Shaping a minibinder against a bacterial ester cyclase

The starting design is a helical minibinder of 65 residues that sits against a helix and several loops of its target, a bacterial ester cyclase.

Target sequence: MSLVEQNKAILNRYMTAVNNHTVMDVLDLFADNFTDSSAPPGMPSGKEGFLAAHQVLETAFPDVRFTIDKVIAEGDKIGVVATGSGTNAGPFFGIPATGKTVTWWGVRLLRIENGKIAEAWGVFDQMGILQQMGVIPP

Starting design: SILEKAMRFTEAFNIPEIAEIFKAAAPLSVEKYEEFMDFVDEKLKENGGKVPVEEVLEKIEELLQ

A model of the two together, with the target as the first chain:
């Protein structure tokens, strides 16, 4: 199996766990020295903080699922464009549940090292989530 | 406003703390959730934007009883 094929298999295991809400069962996919290079300055950048973001979304959207729209893989890097969706049935950063169905886009770049996710960058359309929740204007 | 309360929360707590707090608060009834948010917001205003996570979690447990 080529390096690209191996790395895509790692992505698929990770995304399956994300969609099953079982990311804590795949901690072995992440390097011990994993860093989230898109973490805000002064915020934790390790795997604990990175995986906690999934828990924030799962609390706000207990039915959250992601659809992979695009994947680009080259060398030790994988780029992913995904669409998230869910029903806002729990609080999101303190904002009470609105009951609204929400969809948003996100981009993630992963660097794979020695068969493990060693580094991530990412951004998702948080403004779009808040707009669809009705908390801020379109 | 709810946005002002949300901003004070995100300024006071990091992502793992936010995940823990709101996972614990999610089962609260509408009335108890509002009481919880007001309690923490008032504490943040009184204490210069800081409240120990332990105190927040204790309040949630109190409200769940």
């Amino acid at each position: 199996m080529s390096l690209v094929e191996q790395n895509k298999a790692i992505l698929n295991r990770y995304m399956t766990a994300v969609n099953n809400h079982t990311v804590m069962d795949v901690l072995d996919l992440f390097a011990d020295n994993f860093t989230d290079s898109s973490a805000p300055p002064g915020m934790p950048s390790g795997k604990e903080g990175f995986l906690a973001a999934h828990q924030v979304l799962e609390t706000a959207f207990p039915d959250v699922r992601f659809t992979i729209d695009k994947v680009i893989a080259e060398g030790d890097k994988i780029g992913v464009v995904a669409t998230g969706s869910g029903t806002n049935a729990g609080p999101f950063f303190g904002i009470p549940a609105t009951g609204k169905t929400v969809t948003w886009w996100g981009v993630r770049l992963l660097r794979i090292e020695n068969g493990k996710i060693a580094e991530a960058w990412g951004v998702f359309d948080q403004m779009g989530i808040l707009q669809q929740m009705g908390v801020i204007p379109p | 406003s709810i946005l002002e309360k949300a901003m004070r929360f995100t300024e006071a707590f990091n992502i793992p703390e936010i995940a823990e707090i709101f996972k614990a608060a999610a089962p609260l009834s509408v009335e108890k959730y509002e009481e919880f948010m007001d309690f923490v917001d008032e504490k943040l205003k009184e204490n210069g934007g800081k409240v120990p996570v332990e105190e927040v979690l204790e309040k949630i447990e109190e409200l769940l009883q």

All structures and binding effects described here are computed, and none is measured in a laboratory.

On the binder's first helix, I2 meets target I95 and P96, L3 meets target V135, and T10 meets target F93. N14, in the following loop, lies against target P44. The second helix sets I15 against target A52, A53 and F93, and P16 against target G49 and A52. Further along it, I18, F22 and A26 cover the target loop that holds P91, F93 and G94. From the third helix, M37 touches target G94, while Y33 rests on target P91 and P96 and hydrogen-bonds to the backbone of target G94.

Each round makes substitutions in the parent, the best design up to that point. Residues belong to the binder unless marked as the target's.

Round 1. What does A19P/F22Y, in the second helix, do? Prediction: binding is greatly reduced. In the parent, A19 grazes target A52, Q55 and V56, and F22 lies against target P91, F93 and G94. The variant cannot be placed reliably on the target. Proline may distort the helix, or the tyrosine hydroxyl may fit poorly, but the two effects cannot be separated.

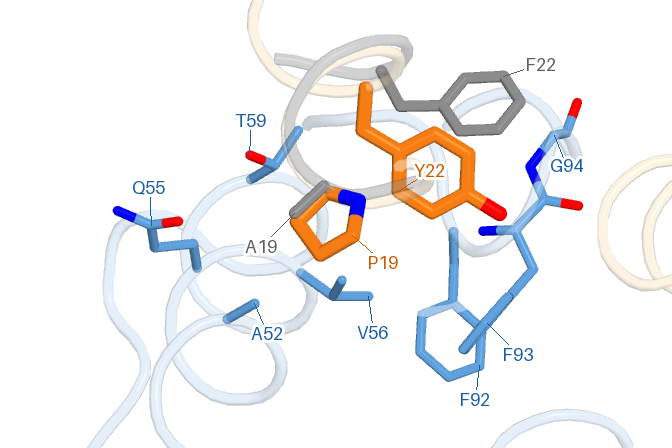
A19P/F22Y laid onto the parent's pose near target A52, Q55, V56 and F93, with old side chains in gray, new ones in orange and target residues in blue. The close-ups each come from a single predicted structure, whose polar contacts are dashed; a bond that most other predictions lack is treated as absent in the text.

Round 2. How does K23T/Y33M, in the second and third helices, fare? Prediction: a large loss, with no dependable bound arrangement. K23 only brushes target T59 in the parent, whereas Y33 has its ring against target P91 and P96 and its hydrogen bond to target G94. Methionine has neither ring nor hydroxyl, a plausible cause that this pair alone cannot establish.

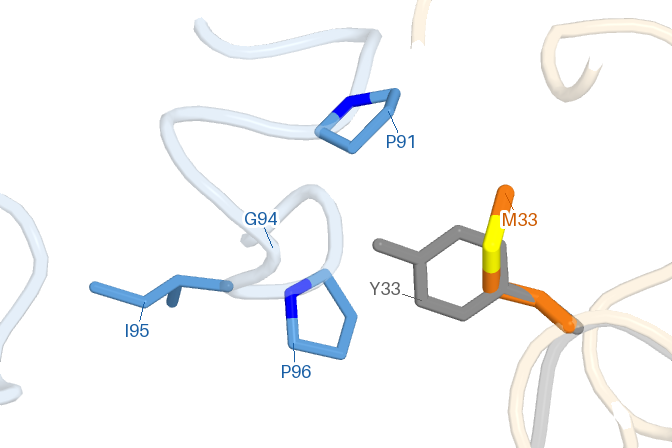
Y33M laid onto the parent's pose, beside target P91, G94, I95 and P96.

Round 3. What follows from I15L/A26S, at opposite ends of the second helix? Prediction: binding is improved. L15 keeps the contacts of I15 with target A52, A53 and F93 and also reaches target V56. S26 meets target P91 as alanine does, and A19 settles against target Q55. Leucine branches further from the backbone than isoleucine and may suit this nonpolar patch better, although this round isolates neither substitution. Both are carried forward in the new parent.

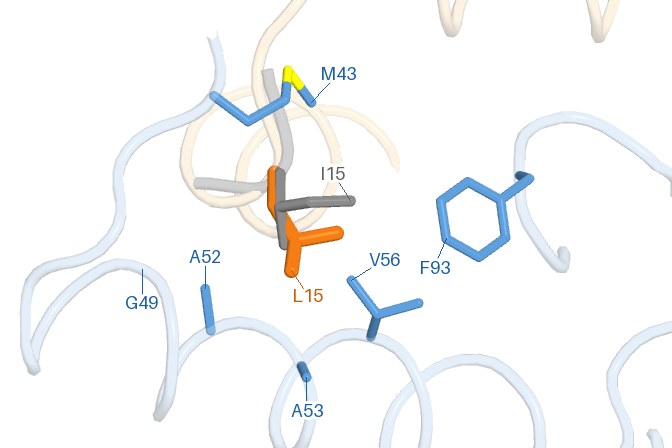
I15L among target M43, G49, A52, A53, V56 and F93.

Round 4. What is the effect of F22Y/Y33E, in the second and third helices? Prediction: a large loss. The binder adopts a different pose, in which Y22 meets target V107 instead of target P91, F93 and G94. E33 has no lasting contact to replace those of Y33. Altering both aromatic residues probably undoes the hold on that target loop.

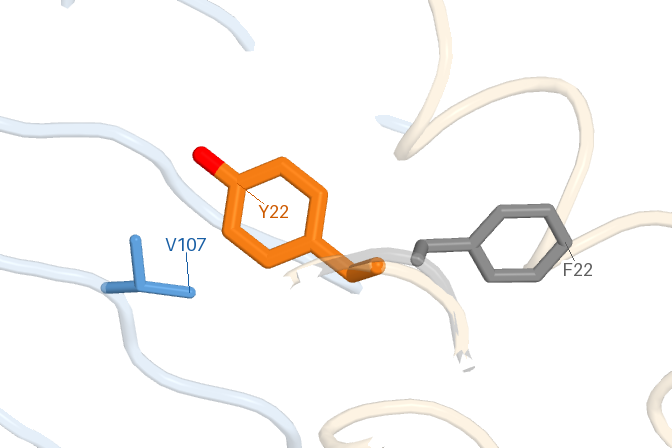
F22Y beside target V107, with the parent laid onto the variant's pose.

Round 5. What does A19I do on its own in the second helix? Prediction: binding is sharply reduced. A19 rests against target Q55 in the parent, and the isoleucine variant finds no convincing placement. The likely reason is that a methyl group fits beside the target helix where a bulky, branched side chain does not.

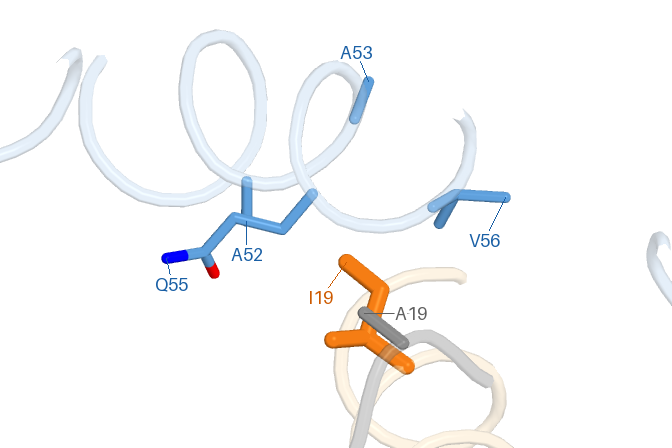
A19I facing target A52, A53, Q55 and V56.

Round 6. How does the design respond to A6Q/F22L, in the first and second helices? Prediction: a large loss. In the parent, A6 lightly touches target F93 and I95, and F22 covers target P91, F93 and G94. The variant's position is too uncertain to assign contacts. Glutamine may crowd the target loop, or leucine may fit it poorly, and either could be responsible.

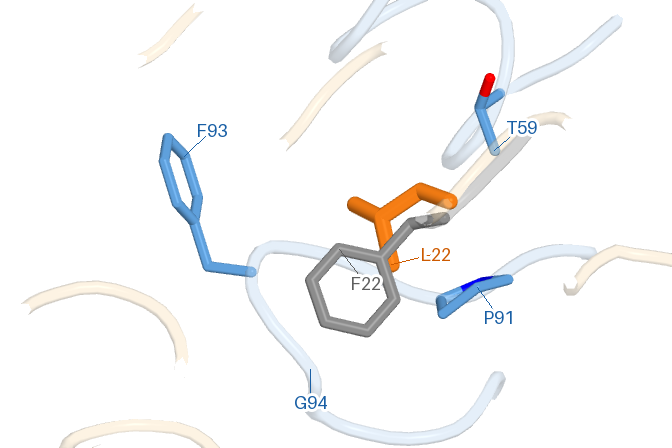
F22L laid onto the parent's pose, near target T59, P91, F93 and G94.

Round 7. What comes of N14Y/K23L, in the first loop and second helix? Prediction: binding is greatly reduced, and no reliable pose emerges. In the parent, N14 lies against target P44, and K23 skims target Q55 and T59. Tyrosine adds bulk at the turn, and leucine puts a nonpolar group beside polar neighbours. Either might account for the result.

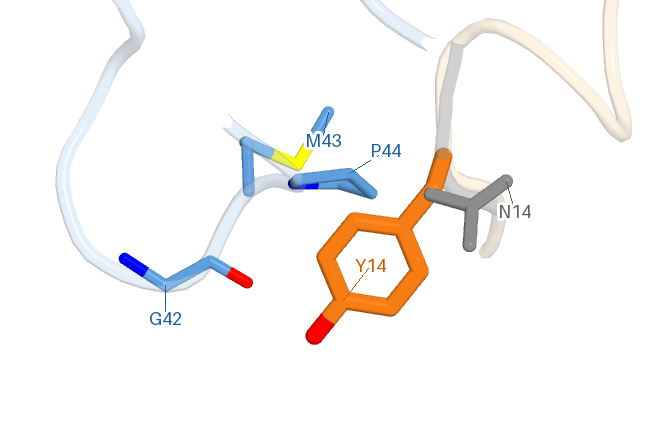
N14Y laid onto the parent's pose, next to target G42, M43 and P44.

Round 8. What happens with A19L in the second helix? Prediction: a large loss. The parent's contact between A19 and target Q55 gives way to a complex with no well-defined arrangement. Since leucine and isoleucine fare alike, size seems to matter more here than where the side chain branches.

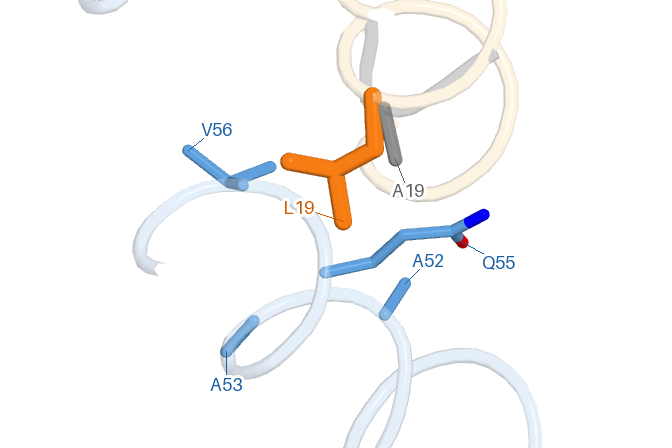
A19L laid onto the parent's pose, facing target A52, A53, Q55 and V56.

Round 9. How does L15W/P16R, at the start of the second helix, turn out? Prediction: binding is strongly reduced. In the parent, L15 nestles among target A52, A53, V56 and F93, and P16 meets target G49 and A52. The variant has no trustworthy placement. Glycine and alanine on the target allow a close approach, which two large side chains could obstruct.

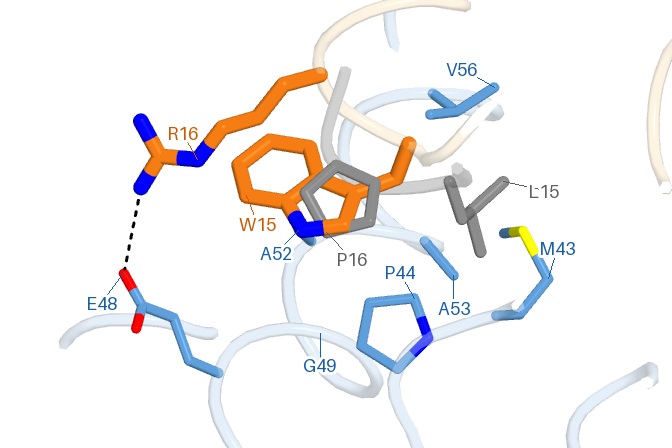
L15W/P16R with target M43, P44, E48, G49, A52, A53 and V56.

Round 10. What does F13W/L15I do where the first loop joins the second helix? Prediction: a large loss. Position 13 makes no persistent target contact with either ring. I15 keeps target A52, A53 and F93 but trades target V56 for target M43. Elsewhere, A6 gains target I95 and F9 gains target G94. Returning to isoleucine may contribute, but the contacts do not explain so large a drop.

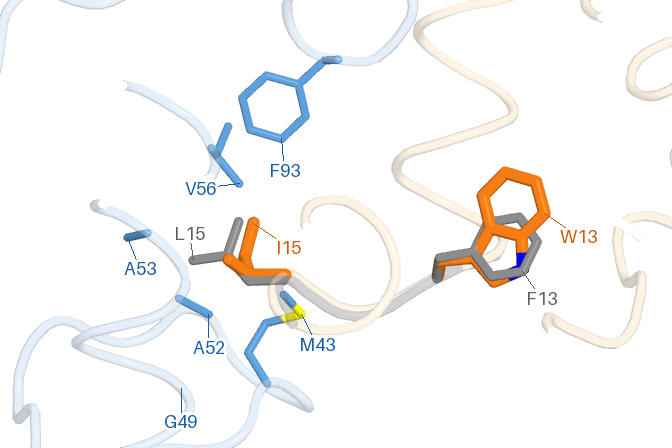
F13W/L15I with target M43, A52, A53, V56 and F93.

Round 11. What is the result of S26A, late in the second helix? Prediction: binding is essentially unchanged. Both side chains meet target P91, although T10 loses its contact with target F93 in the variant. The serine hydroxyl appears dispensable, which points to I15L as the source of the predicted gain in round 3. The parent keeps S26.

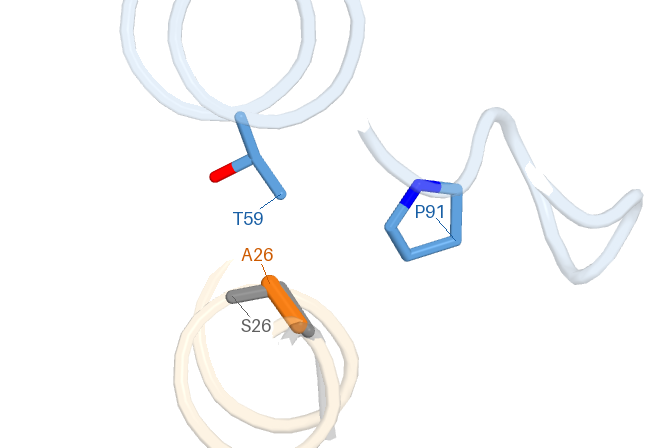
S26A beside target T59 and P91.

Round 12. How does F22S, in the middle of the second helix, fare? Prediction: a large gain. F22 lies against target P91, F93 and G94, whereas S22 only grazes target T59 and P91. The first helix now engages more of that loop, with A6 on target G94 and F9 on target F93 and G94. Meanwhile L15 lets go of target V56, A19 of target Q55, and S26 eases off target P91. Replacing the ring with a very small side chain may let the loop settle against the first helix. This variant becomes the parent.

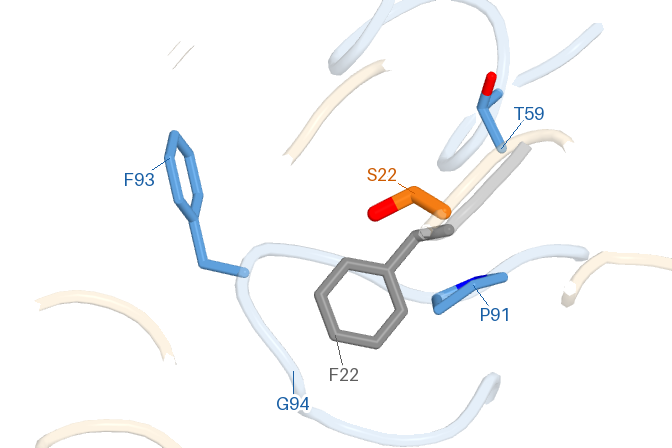
F22S with target T59, P91, F93 and G94.

Round 13. What follows from F9S/S26W, in the first and second helices? Prediction: binding is greatly reduced, with no dependable pose. Serine removes the ring that covers target F93 and G94, and tryptophan adds bulk where S26 just reaches target T59 and P91. Lost packing, new crowding or both could be at work.

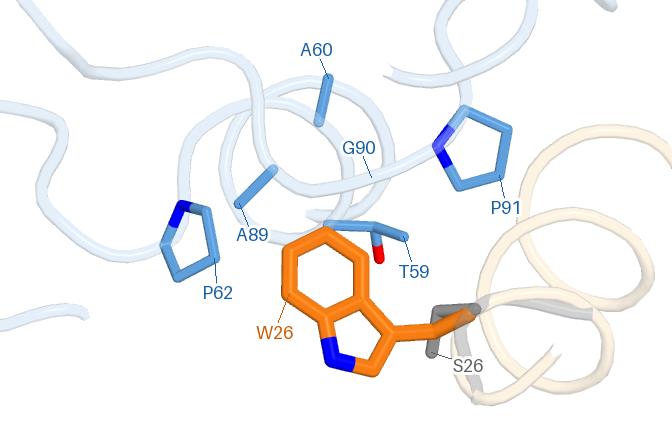
S26W laid onto the parent's pose, near target T59, A60, P62 and P91.

Round 14. What does A19I do in a second helix that now carries S22? Prediction: a large loss. A19 touches target A52, and I19 extends to target V56 as well. However, L15 comes away from target A52 and A53, and P16 from target E48. The larger side chain seems to act as a wedge, gaining contact at its neighbours' expense.

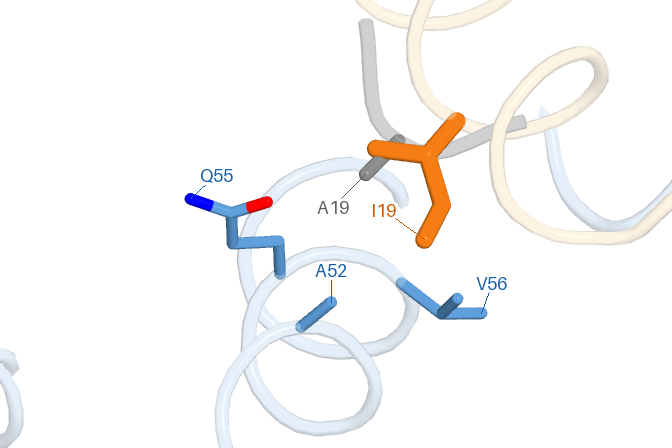
A19I against target A52, Q55 and V56.

Round 15. What is the effect of F9Y/A19V, in the first and second helices? Prediction: binding is reduced. Y9 preserves the ring contacts with target F93 and G94, while position 19 shifts from target A52 to target Q55 and V56. I2 gains target I95, and S22 and K23 close on target T59, but A6 loses target G94 and P16 loses target E48. Crowding by valine would match the other results at position 19, though a cost from tyrosine cannot be excluded.

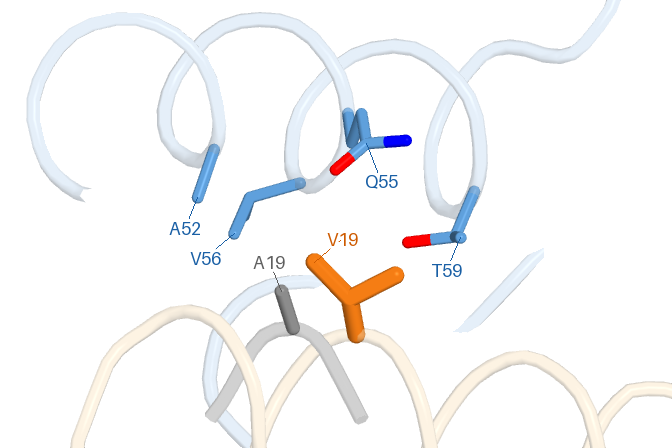
A19V with target A52, Q55, V56 and T59.

Round 16. How does the design respond to F9L in the first helix? Prediction: a loss. F9 lies on target F93 and G94, whereas L9 holds no consistent contact, and L3 also parts from target V135. A flat aromatic ring probably reaches and covers this loop in a way that leucine cannot.

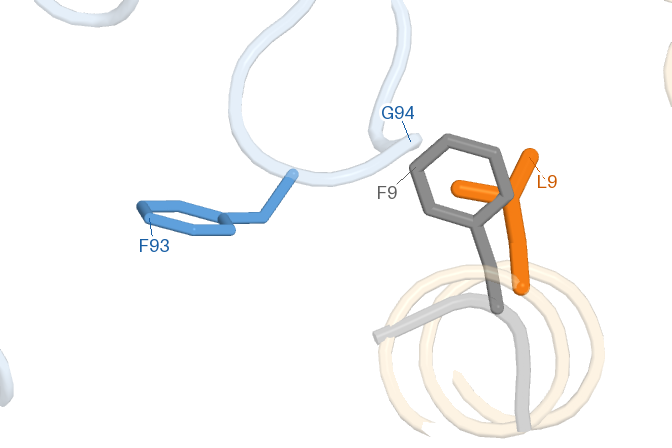
F9L beside target F93 and G94.

Round 17. What does K23T do on its own in the second helix? Prediction: binding is about the same. K23 only brushes target T59, while T23 hydrogen-bonds to target Q55 and T59. A19 gains packing and a backbone hydrogen bond with target Q55, and I2 moves from target P96 to target I95. Y33, however, loses its hydrogen bond to target G94, so the changes may cancel. The parent keeps K23. Although the parent differs, this result also suggests that Y33M drives the predicted loss in round 2.

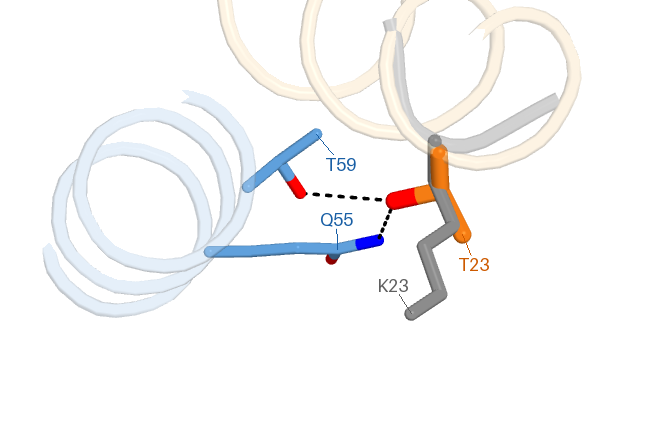
K23T with target Q55 and T59.

The best design overall comes from round 12 and carries I15L/F22S/A26S. Its predicted binding is greatly improved over the start, and its interface is modelled with confidence.

Final design: SILEKAMRFTEAFNLPEIAEISKAASPLSVEKYEEFMDFVDEKLKENGGKVPVEEVLEKIEELLQ

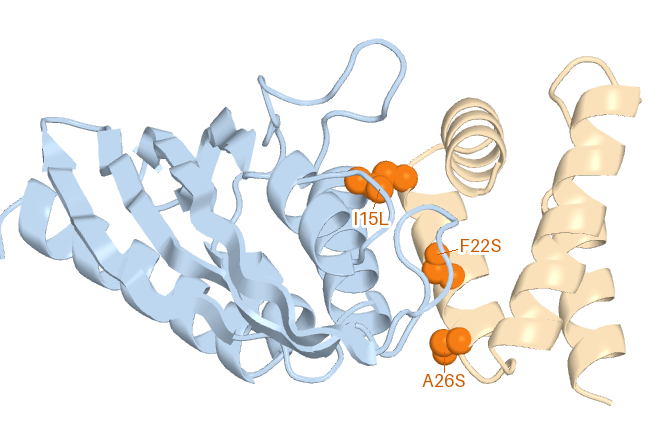
The whole final complex, with the target in pale blue, the binder in pale orange and the side chains of I15L/F22S/A26S as orange spheres.

The predictions favor a binder that surrounds the target loop from P91 to P96 with mostly nonpolar side chains. F9, T10, L15 and I18 gather around target F93, while A6, F9, Y33 and M37 meet target G94. An aromatic ring is preferred to leucine at position 9. Tyrosine at 33 supplies both packing and a hydrogen bond to the target backbone, although its replacements are tested only in pairs. At the edges, I2 meets target P96, L3 meets target V135 and I136, and N14 meets target P44.

Along the target helix, the predictions favor a close fit: leucine at 15, probably the compact proline at 16, and alanine at 19. At 22, small serine is strongly preferred to phenylalanine, even though it makes little contact itself. Position 23 accepts lysine or threonine, and position 26 serine or alanine. The clearest thing to avoid is extra bulk at 19. Large side chains at 6, 13 to 16 and 26 also deserve caution, though the evidence there comes only from paired substitutions.